# Designing a minibinder against a Nitrosocosmicus monooxygenase

An arginine stands out at this site on the antibiotic biosynthesis monooxygenase from Nitrosocosmicus, offering both a positive charge and a long aliphatic stem. Around it lies a helical surface of mixed polar and nonpolar residues, bordered by a loop and a strand.

The target sequence is: MSTPNNQVRVIVLINAKEGKKQELLDLFMPLINPPRKREGNISYTFNSSIEDPNELLFDEVWESKEAYDKHYNSQESVELRAKVQNLVSKPIEFKLFREITAS

The starting design, a 76-residue minibinder, is: SYLEFLKRSEAIAIRAARELGLSEDEFARRLFSAYGYAEEQYLDAFLALLNEGPGEGAPPEEQERWLRRKVAEIAR

This is the structural model for those sequences.
Amino acid sequence: MSTPNNQVRVIVLINAKEGKKQELLDLFMPLINPPRKREGNISYTFNSSIEDPNELLFDEVWESKEAYDKHYNSQESVELRAKVQNLVSKPIEFKLFREITAS
Amino acid sequence: SYLEFLKRSEAIAIRAARELGLSEDEFARRLFSAYGYAEEQYLDAFLALLNEGPGEGAPPEEQERWLRRKVAEIAR
Repeated sequence: MSTPNNQVRVIVLINAKEGKKQELLDLFMPLINPPRKREGNISYTFNSSIEDPNELLFDEVWESKEAYDKHYNSQESVELRAKVQNLVSKPIEFKLFREITAS
Repeated sequence: SYLEFLKRSEAIAIRAARELGLSEDEFARRLFSAYGYAEEQYLDAFLALLNEGPGEGAPPEEQERWLRRKVAEIAR
């Protein structure tokens, strides 16, 4: 696994409209089943909130912001985000983080 | 492809905004405000705008007319 200090963690929060969760799951499941190799992607997991059944989360780790930006701007990603616009109750959140490590 | 549709629509919207005296930055800020996105999320804000319109399957001239009206609404 790459160890450059350029790695980024991306948290994507998605809130399904009432009654639309299954449609979102159907759109997202092909991204993780079967697992897909993506240039510069280190991990890519899809999660359901324990506290809010309509809240979903992608937890992604990328080798660099550039690698993530290529994915984010890809035709596949853009088309997916266009398709989900009517299925979410609020704007999708994309938050980028750097790991804080012990000195 | 949807990406071609997106690029054409973006070009029309930016041109329409410029004709109304808005810079690209000013147009983007209005998109963020209108759709609740963060300033770094121009693309997602623009996708939200396009979702209100006739869509990829509509005649191109219908999409352009709609976009120009929508940009004018956002500009004011």

Every structure here is predicted, and every verdict on binding is computed from those modelled interfaces rather than measured.

On helix 1 of the starting binder, Y2 and L3 rest against the target's helical stretch from Q75 to A82. A binder loop brings Y37 and Q41 to target residues P91 and I92. Helix 3 presents D44, L47 and N51 to the target's Y72, V78, R81, Q85 and N86. Each candidate below makes a substitution in the current lead, meaning the best binder design so far.

## The start of helix 3 and the adjoining loop

L43M changes a helix 3 leucine that only grazes the target's Y72, N73, V78 and R81. Predicted binding is about the same, so the starting design remains the lead. The methionine settles against target V78, but this exchange of similar hydrophobic side chains seems to add little.

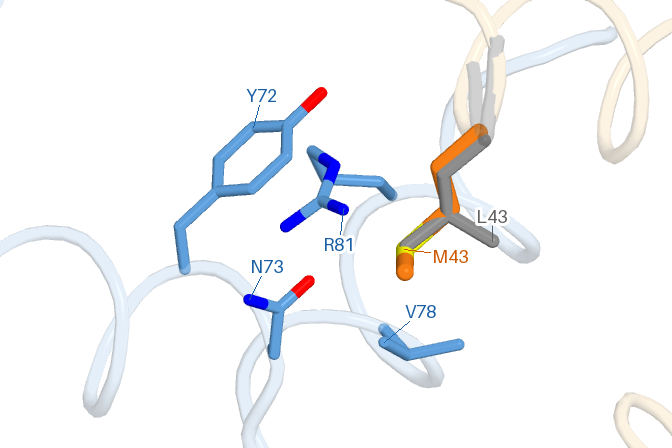
L43M, with the old side chain in gray, the new one in orange, and target residues Y72, N73, V78 and R81 in blue. Here and below, any dashes link polar atoms that lie close in one sampled model; the description keeps to bonds found in a majority of the models.

E40R reverses the charge of a loop residue that has no consistent contact with the target. The candidate scores about level with the lead and is not kept. The arginine hydrogen-bonds to the backbone of target F94, a gain perhaps offset by the cost of ordering a flexible side chain.

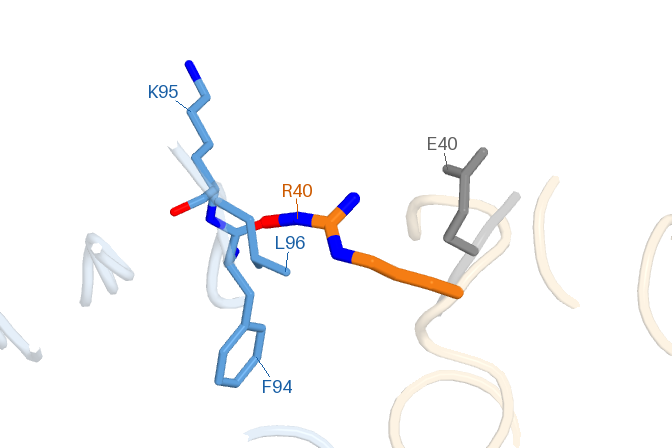
E40R beside target residues F94, K95 and L96.

Y37F removes the hydroxyl from the loop tyrosine lying against target P91. The modelled interface is essentially as good as before, and the tyrosine stays. Phenylalanine keeps the P91 contact, although binder D44 loses its packing against target R81. In this design, the ring appears to matter more than the hydroxyl.

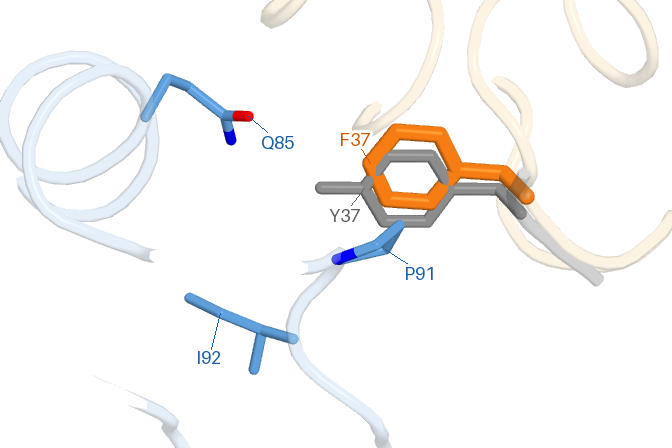
Y37F with target residues Q85, P91 and I92.

Y37R replaces that same ring on target P91 with a long, positively charged side chain. Predicted binding is weaker. The model finds no reliable placement for this candidate, so its contacts cannot be read. A flexible arginine is probably a poor stand-in for a flat aromatic face against proline.

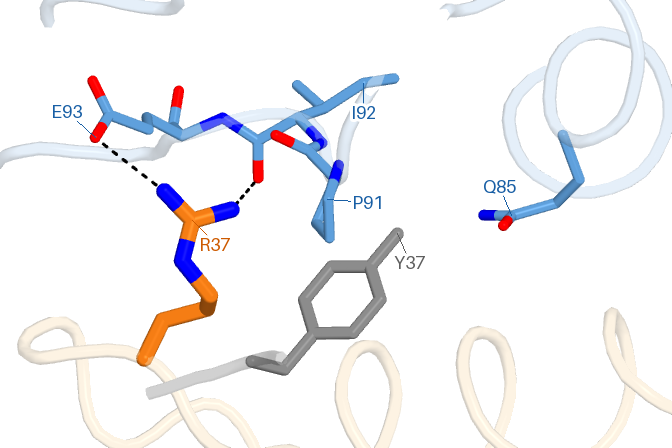
Y37R near target residues Q85, P91, I92 and E93.

## The target's helical face

Y2S shrinks the helix 1 tyrosine that covers the target's V78, E79 and A82. The substitution is expected to hurt. No dependable bound arrangement emerges, but serine is presumably too short and polar to cover the surface that the ring buries.

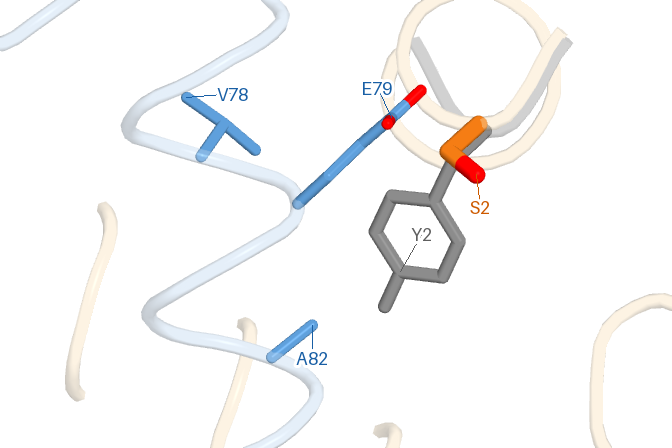
Y2S laid onto the earlier design's pose, with target residues V78, E79 and A82.

N51H alters a helix 3 asparagine that leans on target Q85 and hydrogen-bonds to target N86. This candidate scores below the lead. Its position on the target is uncertain, which leaves only a guess at the cause: the imidazole ring may need more room than this spot offers.

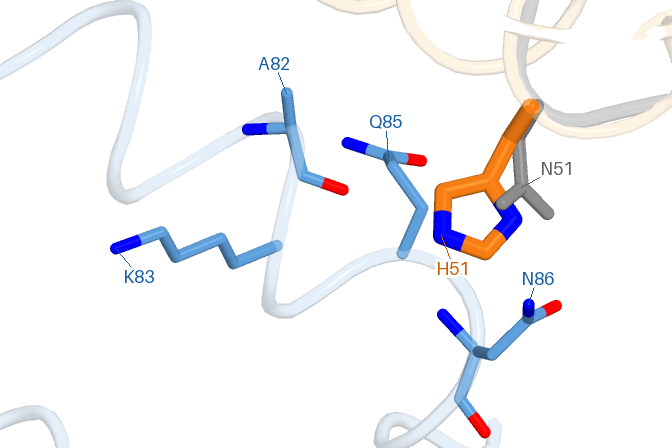
N51H superimposed on the earlier design's pose, near target residues A82, K83, Q85 and N86.

L47H puts a polar ring in place of the helix 3 leucine resting on the target's V78 and R81. By the model, the result is less likely to bind. The complex is too uncertain to inspect. Leucine suits a valine and the aliphatic part of an arginine, whereas histidine would probably bury polar atoms without partners.

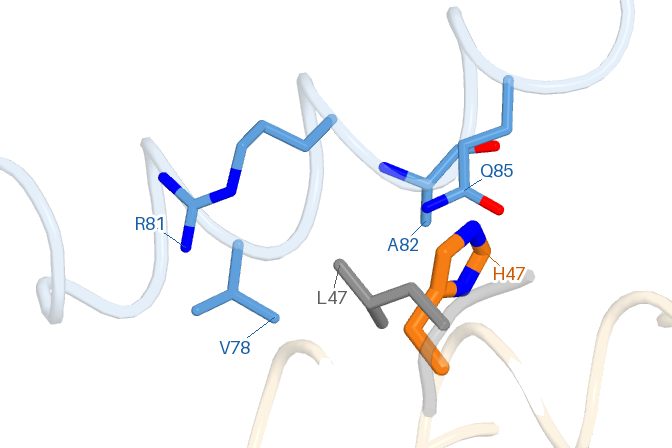
L47H among target residues V78, R81, A82 and Q85.

N51A trims the asparagine that meets the target's Q85 and N86 down to a methyl group. The modelled interface improves greatly, and this becomes the current lead. Alanine still touches Q85, and the hydrogen bond to N86 now comes from its backbone. Elsewhere, binder Y37 gains packing against target I92 and a hydrogen bond to that residue's backbone, while binder D44 picks up contact with target F94. A smaller side chain plausibly lets the whole binder seat more closely, which would also fit the histidine result.

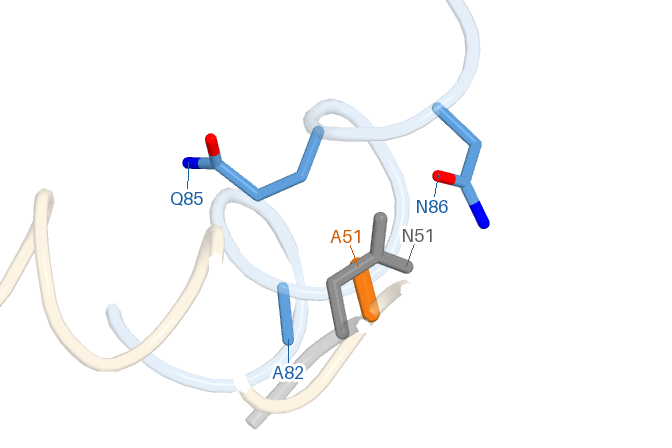
N51A facing target residues A82, Q85 and N86.

## Around the target's Y72, F94 and Q85

Q41N, made on the N51A lead, shortens a loop glutamine that hydrogen-bonds to the backbone of target I92. Predicted binding is stronger, and the substitution is carried forward. The asparagine trades that bond for one to target Y72 and also lies against target F94. The amide chemistry is unchanged, so the likely benefit is geometric, with the shorter reach better matched to these aromatic residues.

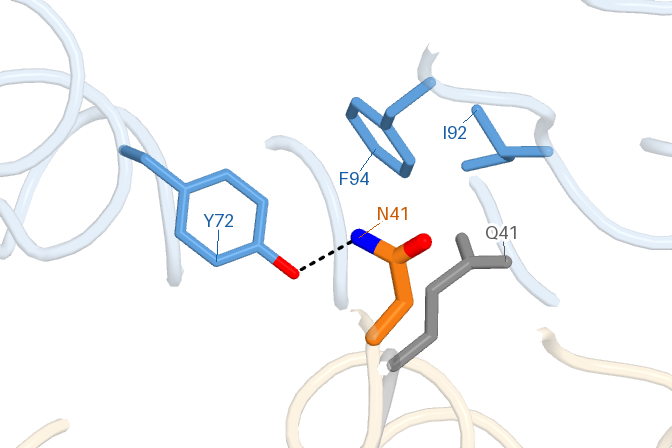
Q41N with target residues Y72, I92 and F94.

D44E lengthens the helix 3 aspartate that forms a salt bridge with target R81, hydrogen-bonds to target Y72 and touches target F94. The modelled interface deteriorates sharply. Glutamate keeps those partners and even adds a hydrogen bond to target Q85, but its neighbors suffer: binder N41 loses both Y72 and F94, and binder Y37 stops packing against target I92. Farther away, binder S1 gains a hydrogen bond to target Q75, and binder E56 comes close to the like-charged target E79. The extra methylene seems to push the binder out of register.

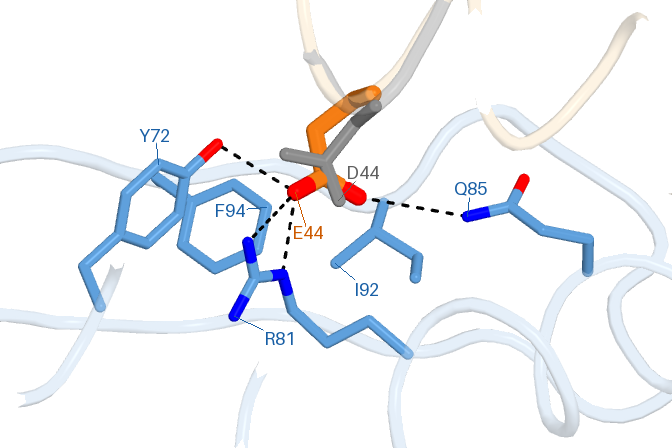
D44E surrounded by target residues Y72, R81, Q85, I92 and F94.

A48G removes the methyl group from a helix 3 alanine that just brushes target Q85. The candidate scores far below the lead. Glycine makes similarly faint contact, so the contacts do not explain the drop. One possibility is that its flexibility destabilizes the helix that presents binder D44 and L47.

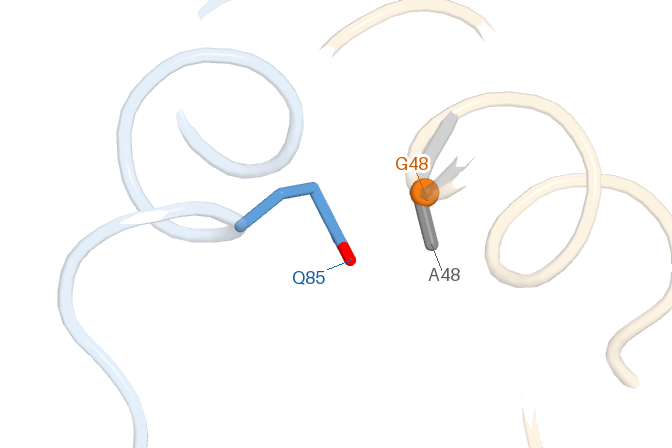
A48G next to target residue Q85.

## The edges of the helical patch

L3M swaps the helix 1 leucine, which in the current lead sits against the target's Q75 and V78, for an unbranched hydrophobic residue. It is expected to help, and it joins N51A and Q41N in the lead. Methionine touches the same target residues, so no new partner accounts for the gain. Its flexible chain may simply follow the surface better.

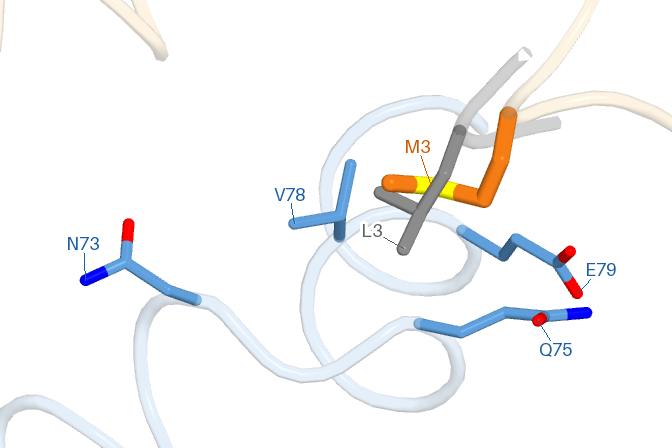
L3M with target residues N73, Q75, V78 and E79.

A51T adds a hydroxyl and a methyl to the alanine whose backbone hydrogen-bonds to target N86. Predicted binding weakens, and alanine is retained. Threonine lies against the target's Q85 and N86, but the backbone hydrogen bond is gone. Its branched side chain probably holds the helix away from the target, and threonine is also a poorer helix former.

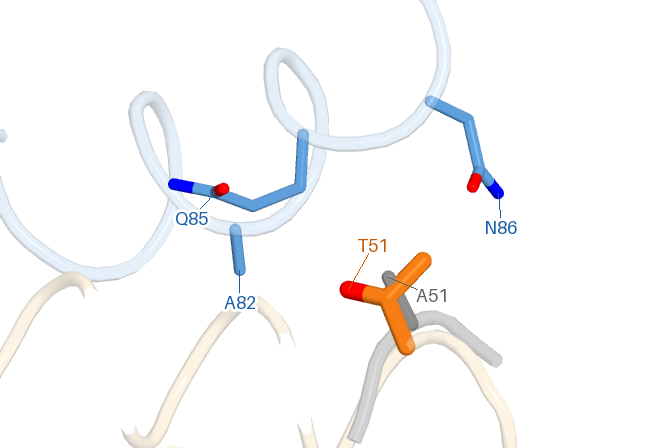
A51T beside target residues A82, Q85 and N86.

## The loop facing the target's P91

G36I places a bulky, branched side chain on a loop glycine that has only marginal contact with target P91. The model makes this candidate much less likely to bind. Isoleucine hardly engages P91 either. Meanwhile, target Q85 loses its hydrogen bond with binder Y37 and its packing with binder A48, both present in the lead, although binder A51 now touches Q85 and binder D44 packs against target Y72. The loop may depend on a backbone shape that glycine adopts easily and isoleucine resists.

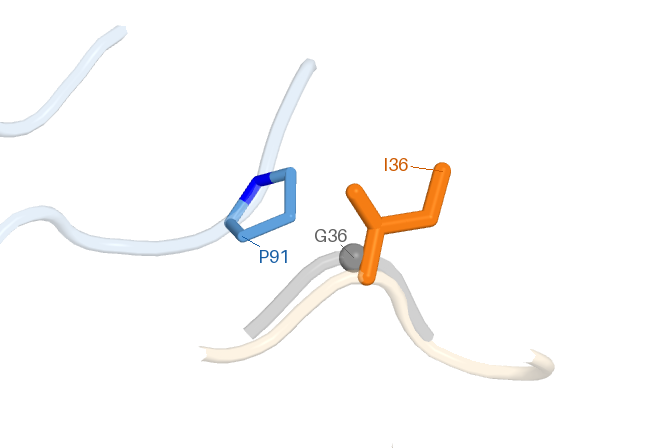
G36I near target residue P91.

Y37S removes a ring that, in the current lead, lies across the target's P91 and I92, with the residue also hydrogen-bonding to target Q85 and the I92 backbone. Predicted binding is much weaker. Serine makes no lasting contact with the target. Binder A48 also loses Q85, and binder A51 moves against Q85 while losing its backbone bond to target N86. Taken with the phenylalanine and arginine candidates, this suggests that the position needs an aromatic ring and that a hydroxyl on a short side chain cannot replace it.

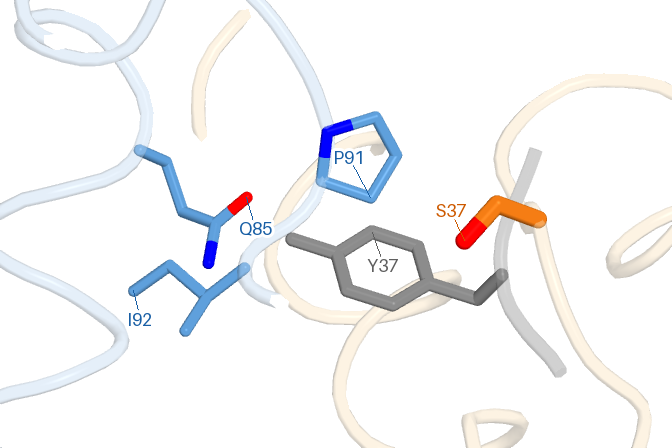
Y37S with target residues Q85, P91 and I92.

## Helix 3 along the target's R81 and N86

D44S exchanges the aspartate engaging the target's Y72, R81 and F94 for a small neutral residue. The substitution is expected to hurt badly. Serine preserves the hydrogen bond to Y72 but gives up the salt bridge and the packing against R81 and F94. Target Q85 loses its contacts with binder Y37 and A48 while gaining one with A51, and binder L47 slips off target A82. The carboxylate likely supplies both charge pairing and an anchor for the surrounding contacts.

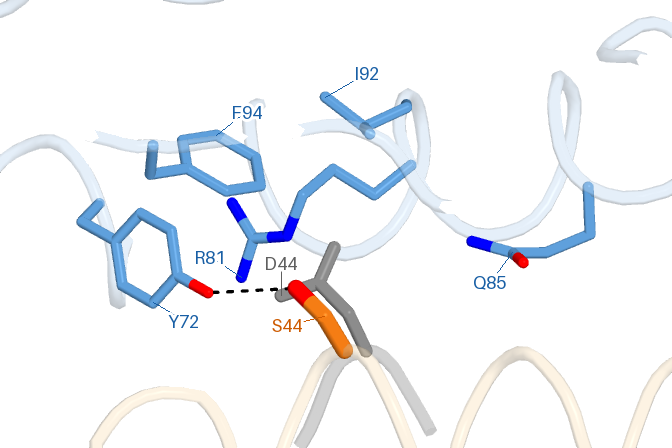
D44S among target residues Y72, R81, Q85, I92 and F94.

L47W enlarges the leucine now nestled among the target's V78, R81, A82 and Q85. It scores far below the lead, and the model cannot settle on a convincing complex. The indole is probably too large for this space. Since histidine also fares poorly here, a moderately sized aliphatic side chain looks like the better match.

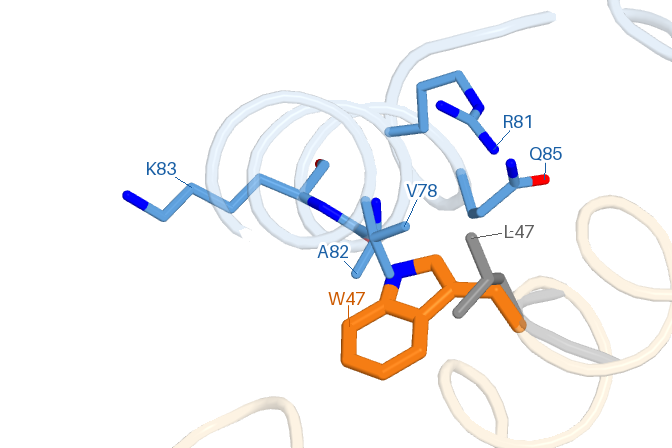
L47W laid onto the earlier design's pose, with target residues V78, R81, A82, K83 and Q85.

A51R introduces a long, charged side chain where the alanine backbone bonds to target N86. The modelled interface deteriorates, so the lead is unchanged. Arginine lies along the target's Q85 and N86 and makes its own hydrogen bond to N86 in place of the backbone one. As with asparagine and threonine, these side-chain contacts seem to be worth less than the close approach that alanine allows.

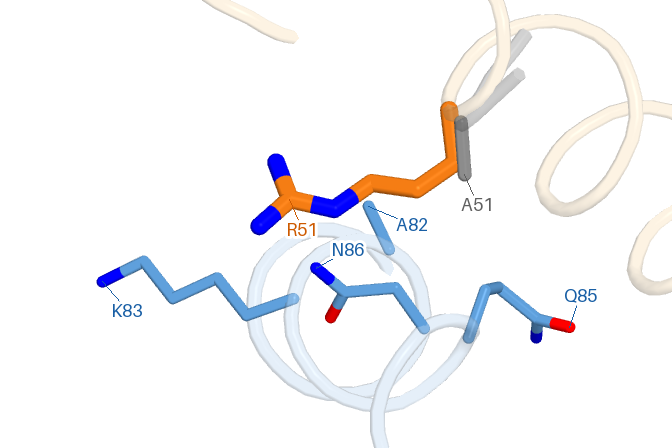
A51R with target residues A82, K83, Q85 and N86.

D44E is tried again, now on the lead carrying L3M, where the aspartate still meets the target's Y72, R81 and F94. Predicted binding is again far weaker. Glutamate retains the salt bridge and the Y72 hydrogen bond and adds a bond to target Q85. Binder A51 also gains contact with Q85, but binder N41 loses Y72 and F94, and binder L47 loses target V78. The repeated disruption of N41 suggests that the longer acid interferes with its neighbor's fit.

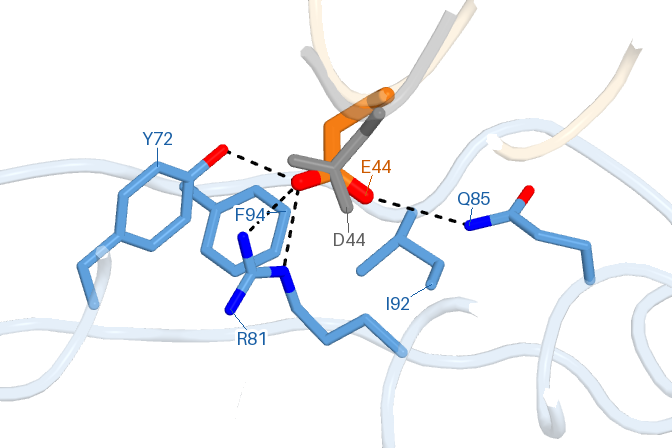
D44E in the design carrying L3M, with target residues Y72, R81, Q85, I92 and F94.

## The interface as a whole

The best design overall is L3M/Q41N/N51A. It scores far above the starting design, and its interface is predicted with confidence.

Its sequence is: SYMEFLKRSEAIAIRAARELGLSEDEFARRLFSAYGYAEENYLDAFLALLAEGPGEGAPPEEQERWLRRKVAEIAR

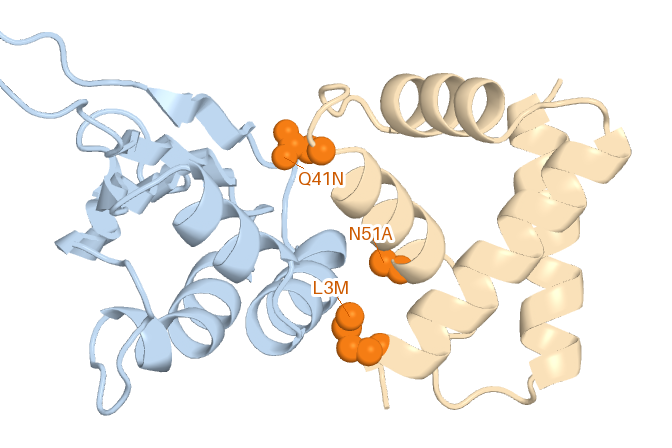
The whole final complex, with the target in pale blue, the binder in pale orange and the side chains that differ from the start as orange spheres.

The predictions favor a binder whose helix 3 sits close against the target. At binder position 44 they favor aspartate, which pairs with target R81 and hydrogen-bonds to target Y72, and both its charge and its length appear to matter. Position 47 suits leucine, fitted among the target's V78, R81, A82 and Q85. Alanine is preferred at position 48, against target Q85, and at position 51, where the backbone can then reach target N86.

Around that helix, the predictions favor an aromatic ring at binder position 37 against target P91, glycine just before it, and a short amide at position 41 for the target's Y72 and F94. On helix 1, tyrosine at position 2 and methionine at position 3 cover the target's Q75, V78, E79 and A82. Binder positions 40 and 43 are indifferent to the substitutions tried.

By the model, the things to avoid are added bulk at binder positions 36 and 51, rings at 47, glycine at 48, loss of the aromatic side chain at 2 or 37, and a longer or neutral residue at 44. An extra hydrogen bond does not by itself predict stronger binding, especially when the residue making it displaces its neighbors.